A glutamate in a loop near the C-terminus, flanked by proline and histidine and reached by both antibody chains, marked this site on the ChrR-like cupin domain-containing protein from Burkholderiales.

Target sequence: MTSTIATPAQARAIRRRLLERVADTDDSHLTVPAGAAGWQPFGDGVQIKVLHENEGILSYLLRLAPGARLEAHRHPVDEECLVLEGTLKVGSQIEVGPGGYHLARAGSLHASISTETGATIFLRGAEPHADQLLV

Starting antibody Fv: VH: QVQLQESGPGLVKPSQTLSLTCSFSGFSSLSDYYVLGWIRQPSGKGLEWLAHILWEDFTLYNPSLKSRLTISKDTSKNQVSLKITSVTAADTAVYFCAHMYYVAGRLRYWGQGTLVTVSS VL: DIQMTQSTSSLSASVGDRVTITCRASQSVMFLLNWYQQKPGKAVKLLIYYISFQKSGVPSRFSGSGSGTDYTLTISSLQQEDFATYFCQQSVTYDLTFGQGTKLEIK

All structures were computed, and the effects on binding are estimates that no experiment has checked. Numbering is sequential along each chain rather than by an antibody scheme. Binder residues are labelled heavy or light, and all others belong to the target. Each variant was compared with the template, the best design up to that point.

## Variant 1

With heavy L30Y and light Y50M, the modelled interface deteriorated. Heavy Leu30 had rested against Glu55, while light Tyr50 had contacted Val50, Glu53 and Leu58 and hydrogen-bonded to Glu127. Methionine cannot replace that hydroxyl bond, but the variant could not be placed reliably and neither mutation was tested alone. Both were dropped.

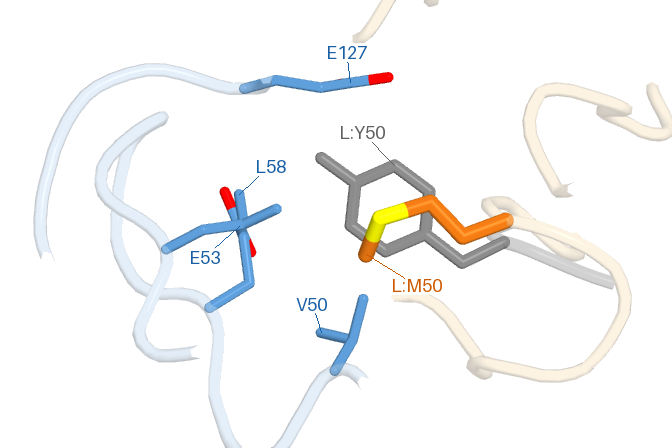
Light Y50M, with the old side chain gray, the new one orange, and target Val50, Glu53, Leu58 and Glu127 blue. Each close-up shows one of several predicted models, with close polar atoms joined by dashes; the text follows the consensus of the predictions, so the two can differ.

## Variant 2

Heavy Y33K left predicted binding essentially unchanged. The CDR-H1 tyrosine had lain against Pro76 and Val77 and hydrogen-bonded to the Pro76 backbone. Lysine found no lasting partner, and light Phe31 lost touch with Glu127, suggesting that these contacts were dispensable here. The template stayed as it was.

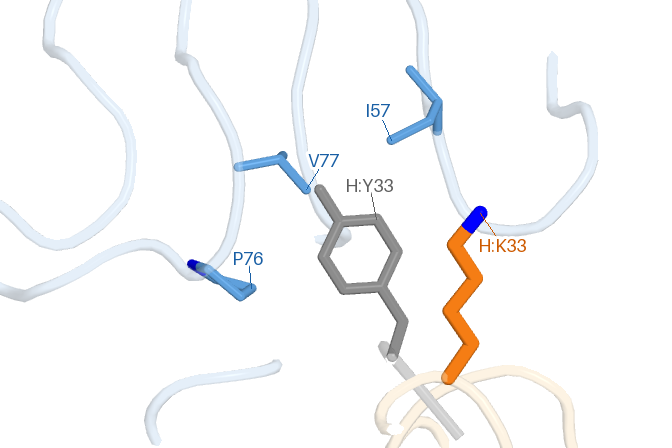
Heavy Y33K beside target Ile57, Pro76 and Val77.

## Variant 3

Light F31V produced a large predicted loss. The CDR-L1 phenylalanine had spanned Phe42, Ile48, Val50, Glu127 and Pro128, and with valine no dependable binding mode emerged. A short, branched side chain probably could not cover this largely hydrophobic patch. Phenylalanine was retained.

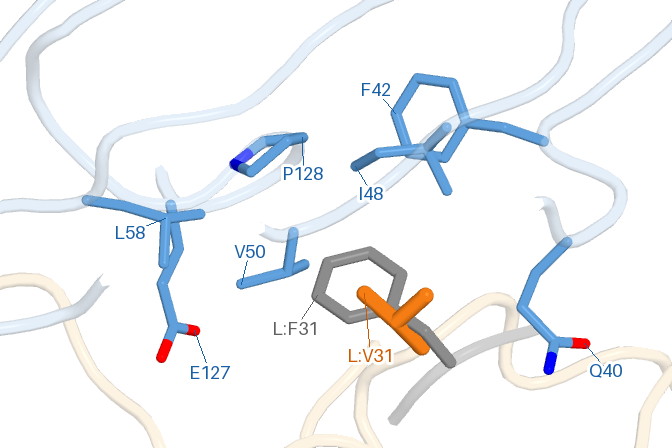
Light F31V among target Gln40, Phe42, Ile48, Val50, Leu58, Glu127 and Pro128.

## Variant 4

Light L32K was predicted to strengthen binding. Leucine had offered only nonpolar contact to Glu127 and His129. Lysine still lay along Glu127, but added a salt bridge to it and a hydrogen bond to the Pro128 backbone, while heavy Val103 reached His129. A flexible chain ending in a positive charge apparently suited this acidic loop. This variant became the template.

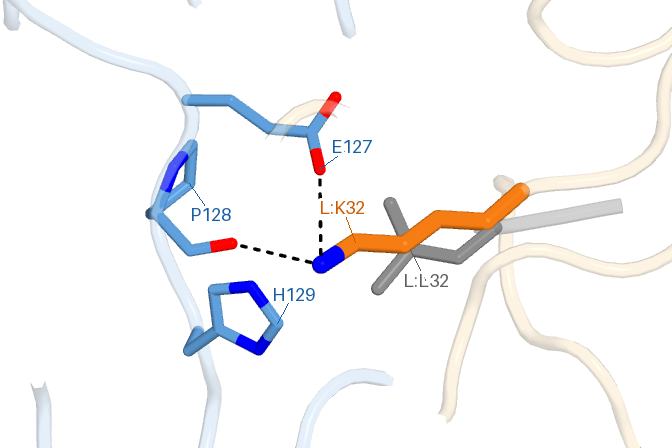
Light L32K with target Glu127, Pro128 and His129.

## Variant 5

Together, heavy L54W and heavy R106V improved the modelled interface. Heavy Leu54, in CDR-H2, had touched Leu134, whereas tryptophan made no consistent contact. Heavy Arg106, in CDR-H3, had formed salt bridges with Glu53 and Glu127, whereas valine only grazed Glu127.

These local losses do not explain the gain. Although a few other contacts also disappeared, heavy Tyr102 newly met Gly56, Ile57 and Val77, so CDR-H3 may have settled more favorably. Both mutations were carried forward, their separate effects unknown.

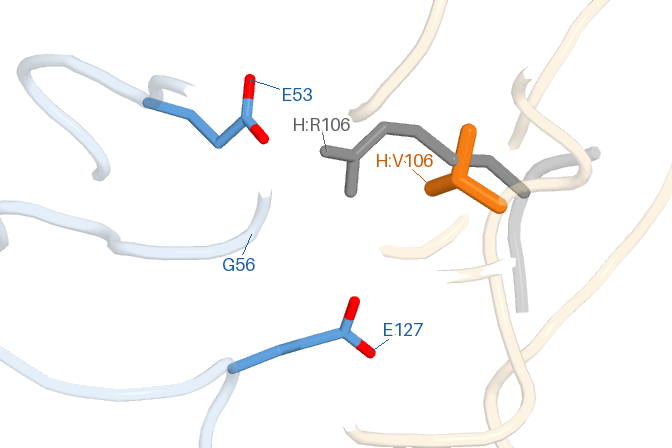
Heavy R106V near target Glu53, Gly56 and Glu127.

## Variant 6

The combination of heavy Y101G and light V92E underperformed severely in silico. Heavy Tyr101 had covered Glu55 and Gly56, while light Val92 had only brushed His129. Glycine may have loosened CDR-H3, and glutamate brought negative charge toward an acidic site, but without a trustworthy pose the cause remained uncertain. Neither was kept.

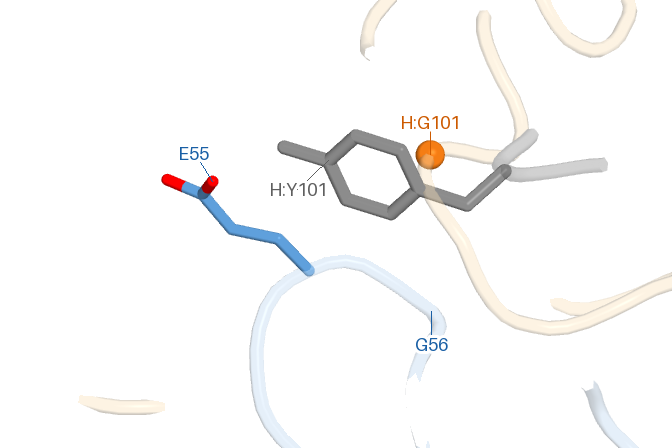
Heavy Y101G by target Glu55 and Gly56, with the variant superimposed on the template's pose.

## Variant 7

Heavy Y33N was predicted to weaken binding greatly. Tyrosine had leaned on Pro76, but asparagine held no stable contact. The binder shifted, and heavy Tyr102 lost Ile57, Pro76 and Val77. Since lysine had been tolerated earlier, a long side chain may matter more here than a ring. The mutation was discarded.

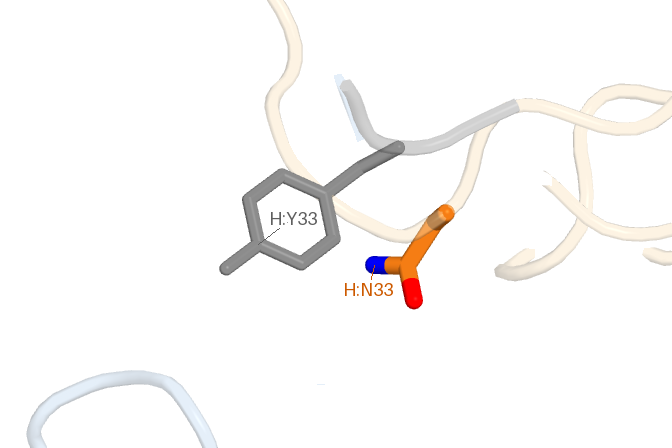
Heavy Y33N, with the old binder superimposed on the new pose and no target residue near enough to draw.

## Variant 8

After light K32F, the modelled interface deteriorated sharply. Phenylalanine touched Glu127 and His129 but could form neither lysine's salt bridge nor its hydrogen bond to Pro128. The binder moved, and light Phe31 lost Glu127. Missing polar bonds and added bulk probably both contributed, and lysine stayed.

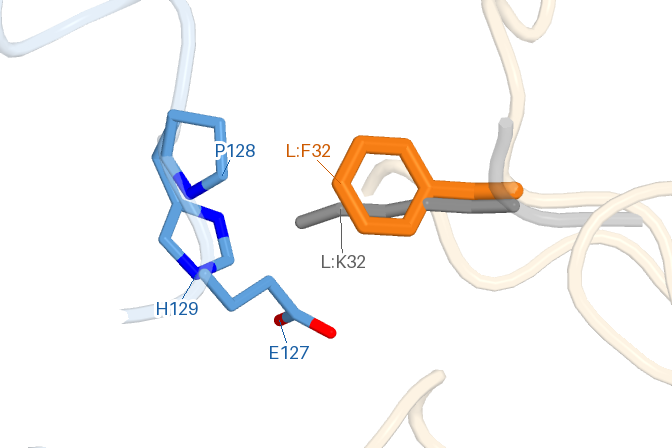
Light K32F with target Glu127, Pro128 and His129, the old binder overlaid on the new pose.

## Variant 9

Heavy Y33K with heavy M100A gave a predicted gain. Lysine preserved tyrosine's packing against Pro76 and added a hydrogen bond to its backbone. Heavy position 100 had no persistent target contact as methionine or alanine, so any effect there was presumably indirect. Heavy Y33K alone had been neutral in the starting design, so the gain could reflect the alanine, the changed template or a combination. Both mutations entered the template.

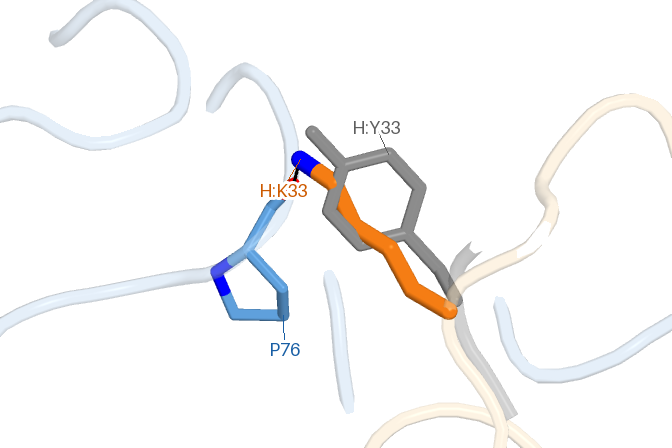
Heavy Y33K next to target Pro76.

## Variant 10

Pairing light F31M with light K32L brought a predicted loss. Methionine retained much of the ring's footprint but missed Phe42 and Glu127. Leucine still touched Glu127, without the salt bridge or the bond to Pro128. New hydrogen bonds elsewhere, to His129 and Gln132, apparently did not compensate, and the pair was set aside.

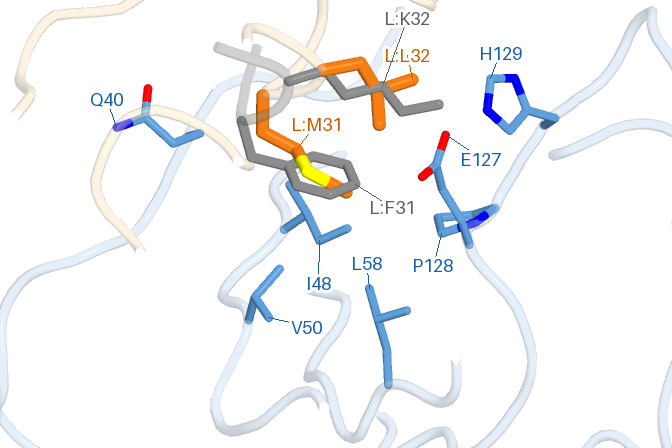
Light F31M and light K32L amid target Gln40, Ile48, Val50, Leu58, Glu127, Pro128 and His129.

## Variant 11

Light K32Y underperformed the template in silico. Tyrosine touched Glu127 and His129 and preserved the hydrogen bond to the Pro128 backbone, but the salt bridge vanished, as did the contact between light Phe31 and Glu127. This pointed to charge as the likely advantage of lysine, which was retained.

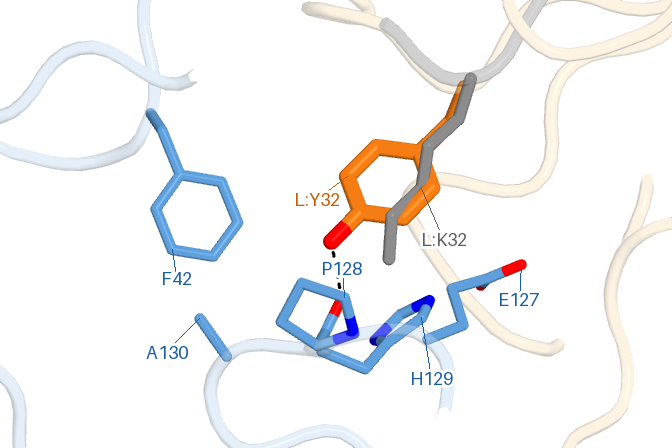
Light K32Y alongside target Phe42, Glu127, Pro128, His129 and Ala130.

## Variant 12

A large predicted loss followed heavy R108F and light Y49W. Glu53 had received a salt bridge from heavy Arg108 and a hydrogen bond from light Tyr49, a framework residue. Both replacements touched Glu53 without bonding to it, plausibly leaving its charge covered but unpaired. Light Met30 also lost Pro41 and Phe42, and light Phe31 lost Val50. Neither mutation was adopted.

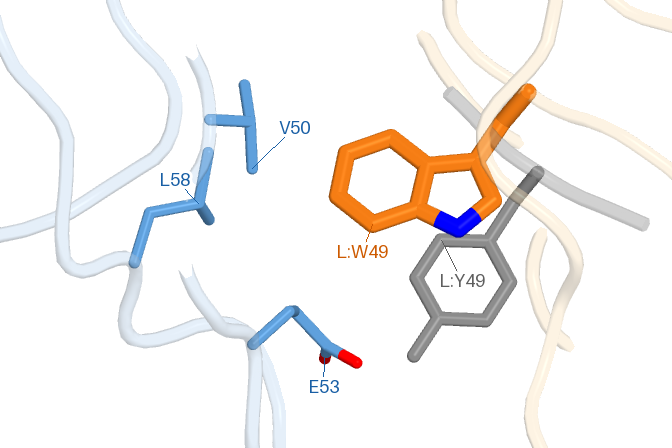
Light Y49W facing target Val50, Glu53 and Leu58.

## Variant 13

Light Y49A with light F53M roughly matched the template in silico. Alanine gave up the hydrogen bond to Glu53, while methionine kept Val50 and His52 and exchanged Leu51 for Glu53. New contacts with Glu55, including a hydrogen bond from heavy Tyr109, may have offset the losses. The template was unchanged.

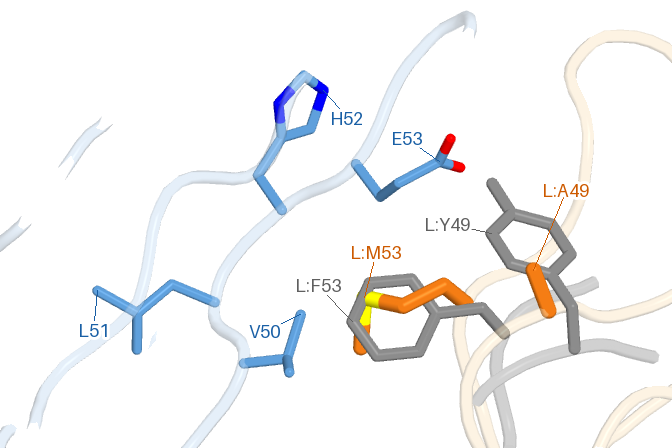
Light F53M and light Y49A along target Val50, Leu51, His52 and Glu53.

## Variant 14

Light F31W and light Y49H were jointly predicted to weaken binding. Tryptophan kept phenylalanine's partners and added Leu58, while histidine touched Glu53 without tyrosine's hydrogen bond. Light Phe53 lost His52, and light Val92 lost its backbone bond to His129. The larger ring may have disturbed its neighbors, though its effect was not isolated. Both mutations were rejected.

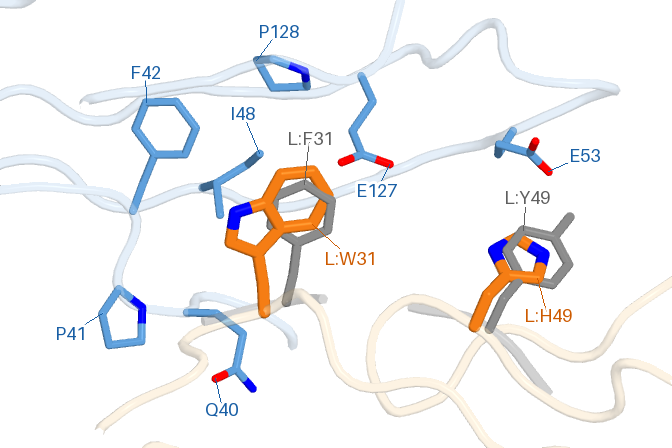
Light F31W and light Y49H with target Gln40, Pro41, Phe42, Ile48, Glu53, Glu127 and Pro128.

## What the predictions favored

Variant 9 was the best design, carrying light L32K and heavy Y33K, L54W, M100A and R106V. It far outperformed the starting design in silico, and its interface was modelled with confidence.

Final sequence: VH: QVQLQESGPGLVKPSQTLSLTCSFSGFSSLSDKYVLGWIRQPSGKGLEWLAHIWWEDFTLYNPSLKSRLTISKDTSKNQVSLKITSVTAADTAVYFCAHAYYVAGVLRYWGQGTLVTVSS VL: DIQMTQSTSSLSASVGDRVTITCRASQSVMFKLNWYQQKPGKAVKLLIYYISFQKSGVPSRFSGSGSGTDYTLTISSLQQEDFATYFCQQSVTYDLTFGQGTKLEIK

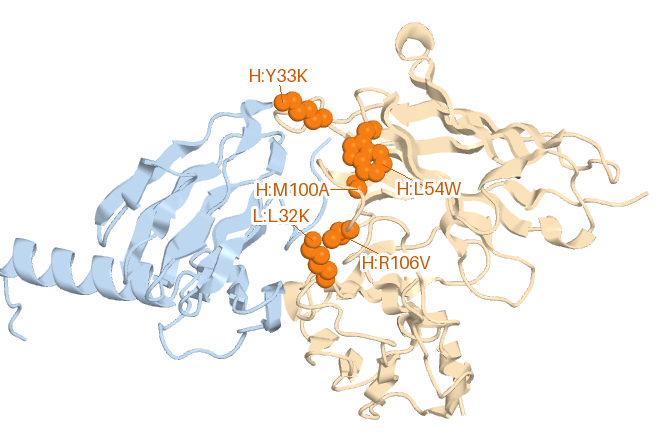
The final complex, with the target pale blue, the binder pale orange and side chains that differ from the start as orange spheres.

The predictions favored phenylalanine at light 31, over the Phe42, Ile48 and Val50 patch, and lysine at light 32, pairing with Glu127 and the Pro128 backbone. Around this core, light Tyr50 bonded to Glu127, heavy Tyr101 and heavy Tyr102 covered the surface around Gly56, and heavy Arg108 and light Tyr49 gave Glu53 polar partners. Near Pro76, heavy 33 accepted a long side chain, either lysine or tyrosine.

The models disfavored valine at light 31, leucine or aromatic rings at light 32, and asparagine at heavy 33. Paired mutations argued, less directly, against methionine or tryptophan at light 31, against removing the rings of light Tyr50 or heavy Tyr101, and against replacing both polar partners of Glu53 with hydrophobic bulk.